Engineer: The target is a DUF882 domain-containing protein from Dysgonomonadaceae, and the starting design is an 81-residue minibinder.

Target: MATQLTKNFTLEEMSHSNTAKARNMKNEPNIEQTDNLFRLCNRLLQPLREAYGEAFIISSGYRSPEVNKAVGGVPTSQHMKGQAADVSVKDPRKLLAALLRSGLDFDQAILYQDGRNNFLHMSYNSGHNRKQVLYSKGTKP

Starting design: MERIDTETVDVNGQEYTEYEFEVDLSESQFEQVFELFNELPGDGHISLQEIDGVSILSLFAELSEEQVDDFQAKVDEIANQ

Structure prediction before any mutation:
């Protein structure tokens, strides 16, 4: 049975990692990280999904220190705090546009669309949201 | 065009130098700036956001002063089209 964080997001989904499964690693958030995932989903991802109108694929949510190192993540990644998710949809540029129209609060929204990556990275840090919108190198006009 | 600030900022867990330029760009002009940004060496991020009615172009990168000056000059040319 899945642990529901919101209508459309479960704890299992937000802590799923193909890298962890392939390498037989643990990827289990603690209580604080789970509370952060709850806030991320309730205050950002669920309302955005409802506004966007299509299902999200969470390609990366919570990352344990081992998983984060294995995927080349930096030691200060918000994924390790349960504060970030990489969302894969057909057109992450359209998802970004939906976020900006929604008026939802967020910390960082970073579009990765460089031919190898095609996702929107979003983070939520309650009380410290910067509402930064950034575009990574290699994105096509 | 004026460069407003430089500071070290965190983007997705990595620190970058932020270069801010106060500049108004149309959608077409920003597309040209985006192409310049993509040609810069190294990793980086870029944003264009209105803050308190002022349009701010922000470049997040690790560049030499010469590289930043060159980028700024090219953005200025685009903005004056």
């Amino acid at each position: 049975m899945a642990t529901q964080l919101t209508k459309n997001f479960t704890l299992e989904e937000m802590s799923h990692s193909n890298t962890a499964k392939a390498r037989n690693m643990k990827n289990e958030p603690n209580i604080e990280q789970t509370d952060n995932l709850f806030r991320l989903c309730n205050r950002l991802l669920q309302p955005l999904r409802e506004a966007y109108g299509e299902a999200f694929i969470i390609s990366s949510g919570y990352r344990s220190p081992e998983v984060n190192k294995a995927v080349g993540g930096v030691p200060t990644s918000q994924h390790m705090k349960g504060q970030a998710a990489d969302v894969s949809v057909k057109d992450p540029r359209k998802l970004l546009a939906a976020l900006l129209r929604s008026g939802l609060d967020f910390d960082q929204a970073i579009l990765y669309q460089d031919g190898r990556n095609n996702f929107l990275h979003m983070s939520y840090n309650s009380g410290h949201n910067r509402k930064q919108v950034l575009y990574s190198k290699g994105t096509k006009p | 065009m004026e460069r407003i600030d430089t500071e070290t900022v965190d983007v997705n867990g990595q620190e970058y130098t932020e270069y801010e330029f106060e500049v108004d760009l149309s959608e077409s002009q920003f597309e040209q700036v985006f192409e310049l940004f993509n040609e810069l060496p190294g990793d980086g991020h870029i944003s264009l956001q209105e803050i308190d009615g002022v349009s701010i172009l922000s470049l997040f990168a690790e560049l030499s002063e010469e590289q930043v000056d060159d980028f700024q000059a090219k953005v200025d040319e685009i903005a004056n089209q």

How does it sit?

Analyst: All complexes here are modeled, so every outcome is a prediction rather than a measurement. The binder's third strand runs alongside target Val133 to Tyr135, while its first helix and the following loop meet target Tyr135 to Pro141. The hairpin from binder Asp10 to Gln14 reaches target Val74, Thr76, Gln108, His121 and Arg130.

Engineer: What happens with p.Glu35Lys and p.Leu40Arg? Binder Glu35, in the first helix, has no steady contact, and the loop backbone at Leu40 hydrogen-bonds to target Lys137.

Analyst: The mutant ranks worse than the start, with no reliable placement on the target. An arginine near target Lys137 might be repelled, but the edits' effects cannot be separated here.

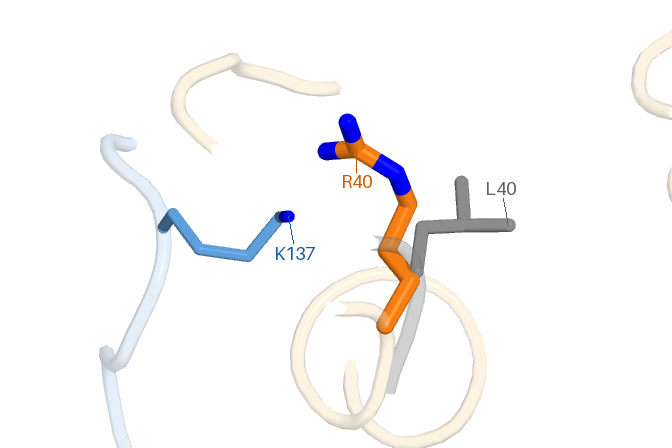
The p.Leu40Arg edit near target Lys137, overlaid on the earlier pose, with the old side chain gray, the new one orange and the target blue. The close-ups each come from a single predicted structure, whose polar contacts are dashed; the description keeps to bonds found in a majority of the models.

Engineer: How about p.Asn12Gln with p.Glu35Lys? Binder Asn12, in the hairpin turn, packs against and hydrogen-bonds to target His121, and its backbone bonds to target Gln108.

Analyst: It ranks about level with the start, which stays. Gln12 keeps those contacts and reaches target Ile110 and Tyr112, while Lys35 grazes target Pro141. Lys35 seems tolerable, casting suspicion on Arg40 in the previous mutant.

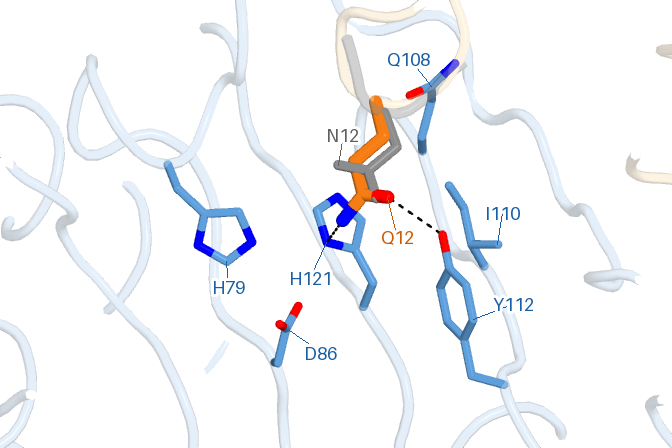
The p.Asn12Gln edit with target His79, Gln108, Ile110, Tyr112 and His121.

Engineer: And p.Gly44Glu with p.Ser47Leu? Binder Gly44, in a loop, makes a backbone-to-backbone hydrogen bond with target Lys137. Ser47, in the third strand, brushes target Val133 to Tyr135.

Analyst: That scores far below the start, and its pose is uncertain. Glycine allows backbone angles that glutamate resists, and leucine needs more room than serine, so either edit could be responsible.

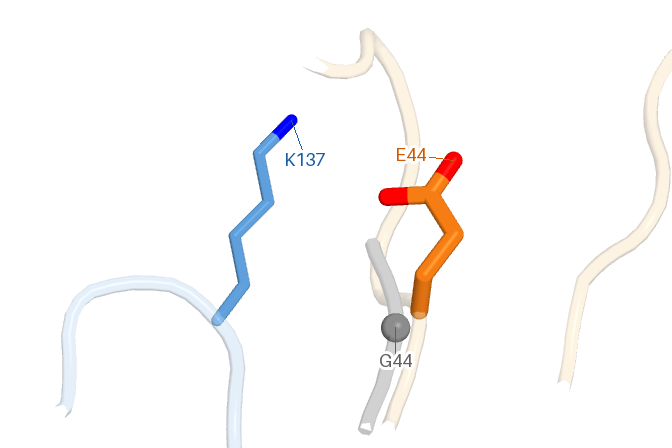
The p.Gly44Glu edit beside target Lys137.

Engineer: What about p.Asn12Asp and p.Asn38Asp? Binder Asn12 meets target Gln108 and His121. Asn38, in the first helix, rests on target Gly138 and hydrogen-bonds to its backbone.

Analyst: This pair ranks far higher and becomes the best design so far. Asp12 still touches target Gln108 and His121, loses the hydrogen bond to that histidine, and now bonds to target Ser77 and the Gln78 backbone. Asp38 keeps the Gly138 bond, while binder Gly44 loses its bond to target Lys137. A carboxylate suits hydroxyl and backbone NH donors, and negative charge may suit the lysine-rich target tail, but neither edit can take sole credit.

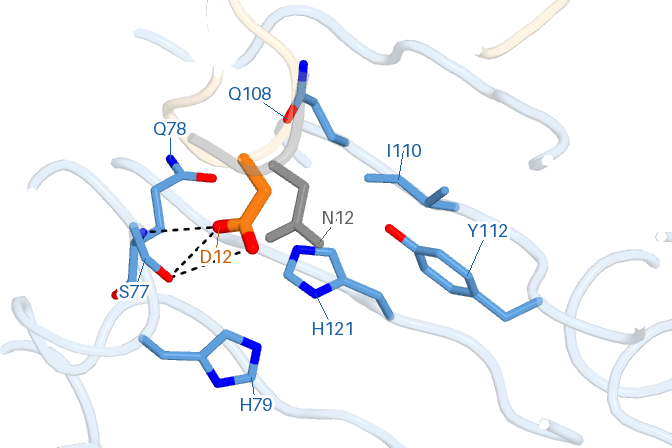
The p.Asn12Asp edit with target Ser77, Gln78, Gln108 and His121.

Engineer: On that design, what does p.Phe37Leu do? Binder Phe37, in the first helix, lies against target Lys137.

Analyst: The mutant ranks far worse. Leu37 still touches that lysine, and small gains appear elsewhere, but binder Gln49 loses its hold on target Lys131 and Val133. The broad ring may support both the lysine's hydrocarbon stem and the binder's overall seating.

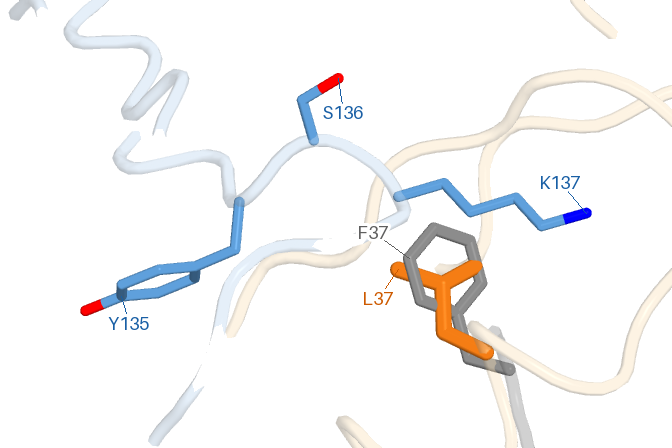
The p.Phe37Leu edit with target Tyr135, Ser136 and Lys137.

Engineer: Take p.Ser47Ile. Binder Ser47 only skims target Val133 and Leu134.

Analyst: It scores far below the best design so far, with no dependable pose. Together with the earlier leucine mutant, this suggests little room for bulky hydrophobic side chains where the strands meet.

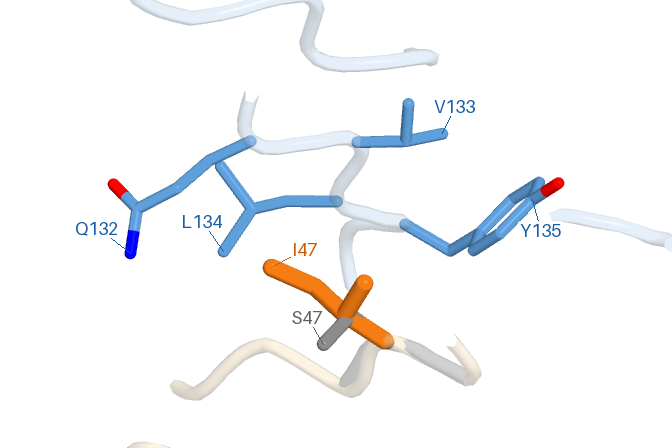
The p.Ser47Ile edit, overlaid on the earlier pose, beside target Gln132 to Tyr135.

Engineer: How does p.Asp38Glu fare? Binder Asp38 hydrogen-bonds to the backbone of target Gly138.

Analyst: Glutamate ranks lower. It keeps that bond and adds packing against target Lys137, while binder Asp12 stops packing against target Ser77. Since the charge is unchanged, the extra length is the likely cost.

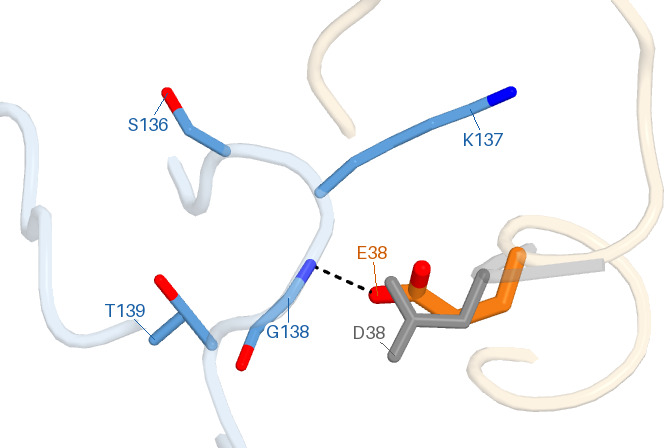
The p.Asp38Glu edit beside target Ser136 to Thr139.

Engineer: And p.Gln14Met? Binder Gln14, in the second strand, rests against target Val74.

Analyst: This one ranks worse. Met14 touches the same valine, but binder Asp12 trades its contacts with target Ser77 and Gln78 for a hydrogen bond to target Tyr112. Methionine looks a natural partner for valine, yet it may shift the neighboring turn.

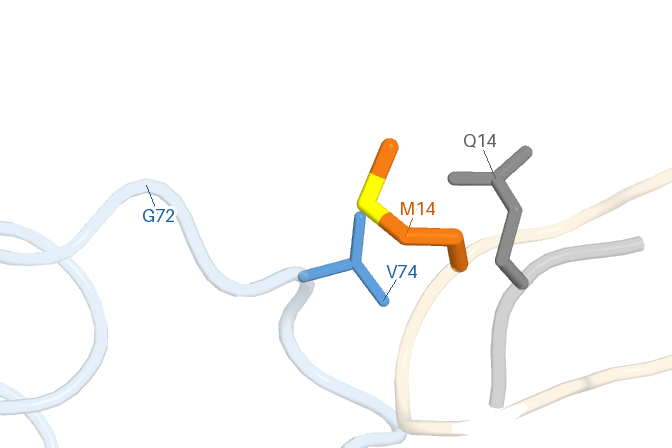
The p.Gln14Met edit with target Gly72 and Val74.

Engineer: Consider p.Asp10Gln with p.Asp38Trp. Binder Asp10, in the first strand, forms a salt bridge with target Arg130 and bonds through its backbone to target Gln108 and Arg130. Asp38 bonds to target Gly138.

Analyst: The pair scores far below the best design so far, and no convincing pose emerges. Glutamine cannot form the salt bridge, and tryptophan may crowd the target's loop. Either or both could matter.

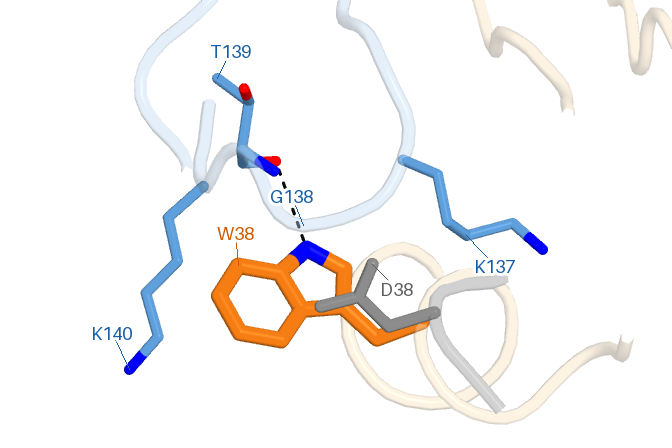
The p.Asp38Trp edit beside target Lys137 to Lys140.

Engineer: What of p.Asp12Ser? Binder Asp12 hydrogen-bonds to target Ser77, Gln78 and Gln108, and packs against Ser77 and His121.

Analyst: Serine ranks far lower, and the binder's placement becomes uncertain. Asparagine, glutamine and aspartate all give defined poses, so serine probably lacks the reach, or the amide or carboxylate group, that this site favors.

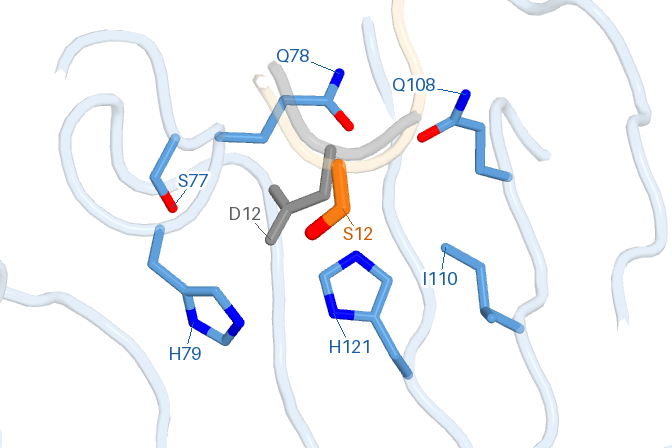
The p.Asp12Ser edit with target Ser77, Gln78, Gln108 and His121.

Engineer: How about p.Asp38His, replacing the binder aspartate that bonds to target Gly138?

Analyst: The mutant ranks worse. His38 keeps the bond and packs along target Gly138 to Lys140, and binder Gly44 regains its bond to target Lys137. Those gains do not explain the result, though histidine, like glutamate, may simply be too large here.

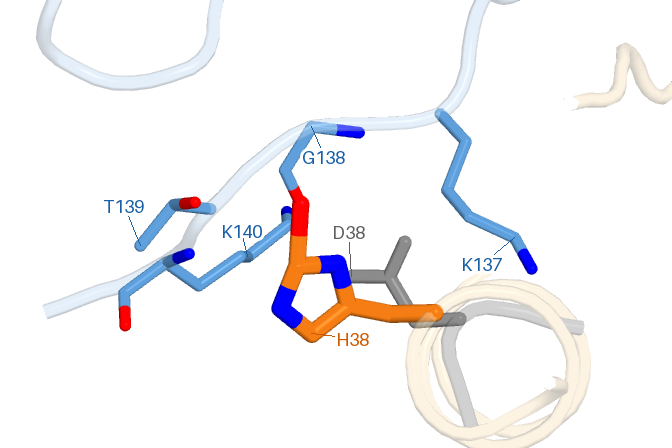
The p.Asp38His edit beside target Lys137 to Lys140.

Engineer: What does p.Ile46Leu do? Binder Ile46, in the third strand, pairs its backbone with that of target Tyr135.

Analyst: It ranks better and is carried forward as the best design so far. Leu46 makes the same backbone hydrogen bond, so the contacts offer no explanation. Moving the branch point away from the backbone may ease local packing.

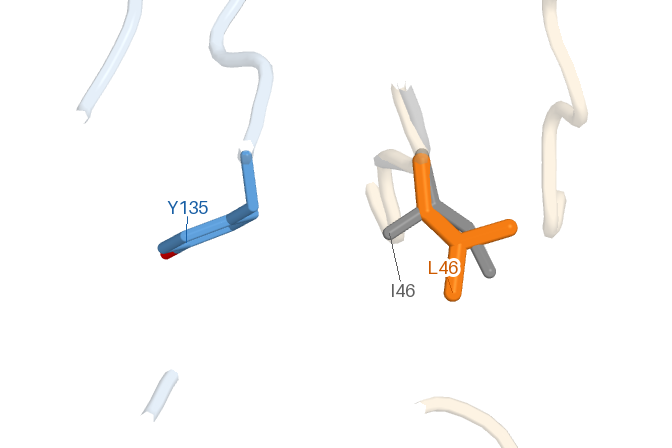
The p.Ile46Leu edit beside target Tyr135.

Engineer: And p.Gln49Asn? Binder Gln49, further along that strand, hydrogen-bonds to the backbones of target Lys131 and Val133 and packs against Gln132 and Val133.

Analyst: Asparagine scores far below the best design so far. It merely grazes target Val133, and the hydrogen bonds are gone. The same amide, one carbon shorter, apparently cannot span the gap.

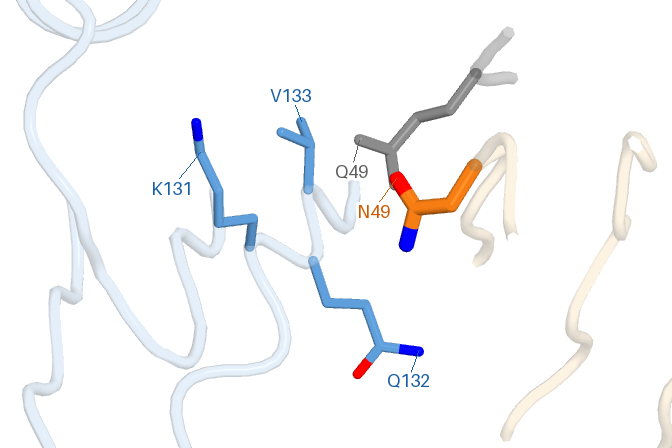
The p.Gln49Asn edit with target Lys131, Gln132 and Val133.

Engineer: How does p.His45Phe fare? Binder His45, also in the third strand, lies against target Leu134, Tyr135 and Ser136.

Analyst: This mutant ranks higher and becomes the best design so far. Phe45 keeps those contacts and extends to target Ile110 and Tyr112. A larger, nonpolar ring probably fits this mostly hydrophobic patch better than a polar imidazole.

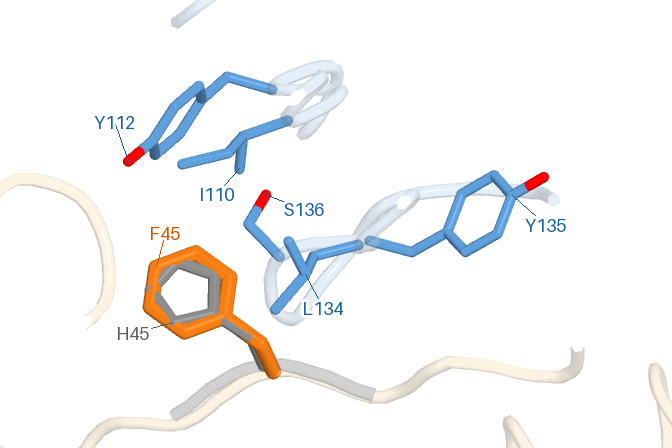
The p.His45Phe edit with target Ile110, Tyr112 and Leu134 to Ser136.

Engineer: What about p.Leu36Val? Binder Leu36, in the first helix, has no lasting contact with the target.

Analyst: The ranking is essentially unchanged, so leucine stays. Val36 makes no steady contact either, and the helix seems to tolerate the smaller residue.

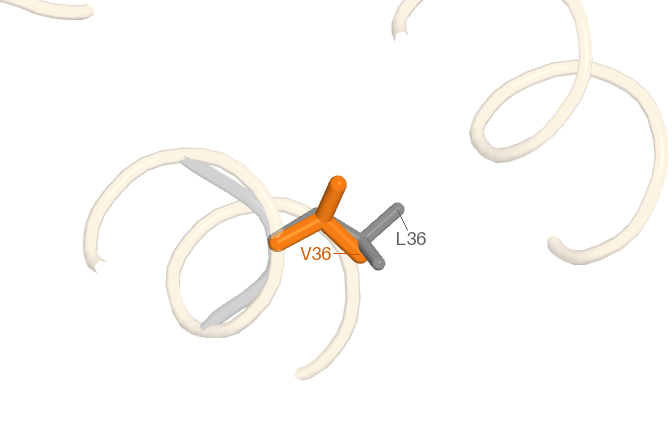
The p.Leu36Val edit, with no target residue close enough to draw.

Engineer: And p.Phe60Leu? Binder Phe60, in the fourth strand, packs against target Leu134.

Analyst: It ranks about the same and is not kept. Leu60 touches the same leucine, and binder Asp12 picks up packing against target Ser77. Hydrophobic contact seems sufficient here, with or without a ring.

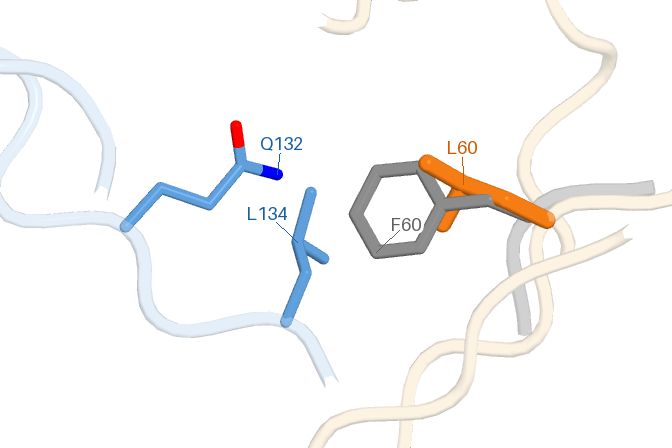
The p.Phe60Leu edit with target Gln132 and Leu134.

Engineer: What happens with p.Phe37Ala and p.Leu46Ile? Binder Phe37 lies against target Lys137, and Leu46 pairs with the backbone of target Tyr135.

Analyst: Together they rank far worse. Ile46 keeps its backbone bond, but Ala37 scarcely reaches the lysine. Binder Gln49 loses its hydrogen bonds and Phe34 leaves target Thr139, despite a new salt bridge from binder Glu35 to target Lys140 and the return of Gly44's bond. Both edits probably contribute, since removing the ring and having isoleucine at 46 each rank lower separately.

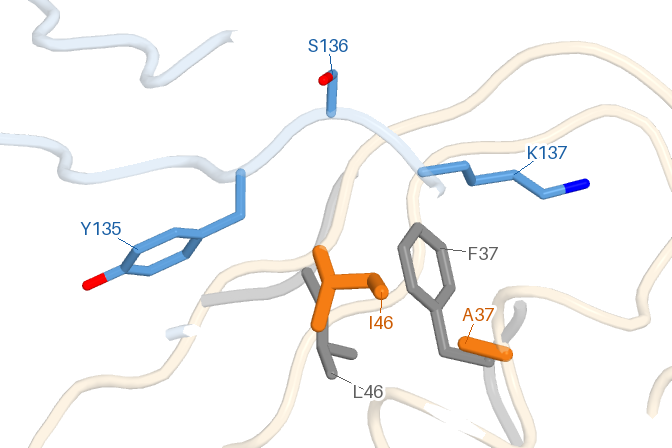
The p.Phe37Ala and p.Leu46Ile edits beside target Tyr135 to Lys137.

Engineer: Which design is best overall?

Analyst: The one carrying p.Asn12Asp, p.Asn38Asp, p.His45Phe and p.Ile46Leu. It ranks far better than the start, and its interface is predicted with confidence.

Final design: MERIDTETVDVDGQEYTEYEFEVDLSESQFEQVFELFDELPGDGFLSLQEIDGVSILSLFAELSEEQVDDFQAKVDEIANQ

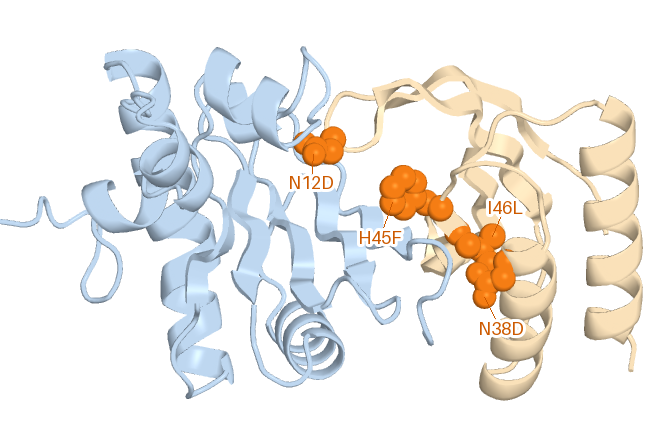
The final complex, with the target pale blue, the binder pale orange and side chains that differ from the start as orange spheres.

Engineer: So what does this target want from a binder?

Analyst: The predictions favor a strand laid closely along target Lys131 to Ser136. On the binder, that means phenylalanine at 45 for the patch around target Ile110, Tyr112 and Leu134, and leucine at 46. Position 47 favors a small serine, which in the final model bonds to the target Val133 backbone, and 49 favors glutamine's reach. Either phenylalanine or leucine serves at 60.

In the binder's hairpin, they favor aspartate at 12, facing target Ser77 and Gln78, and glutamine at 14. Binder Asp10 keeps its salt bridge to target Arg130, though it is never changed alone. Along the helix, binder Phe30 and Phe34 cover target Tyr135 and Pro141, a ring at 37 meets target Lys137, and a short aspartate at 38 bonds to target Gly138. The binder's backbone at 40 and 42 also holds target Lys137.

The predictions argue against hydrophobic bulk at 47, longer or larger residues at 38, methionine at 14, and shorter side chains at 12, 37 or 49. Arginine at 40 and glutamate at 44 are suspect, but appear only in paired edits. Extra contacts alone do not ensure a higher rank, and several lower-ranking mutants keep their local contact while losing others elsewhere.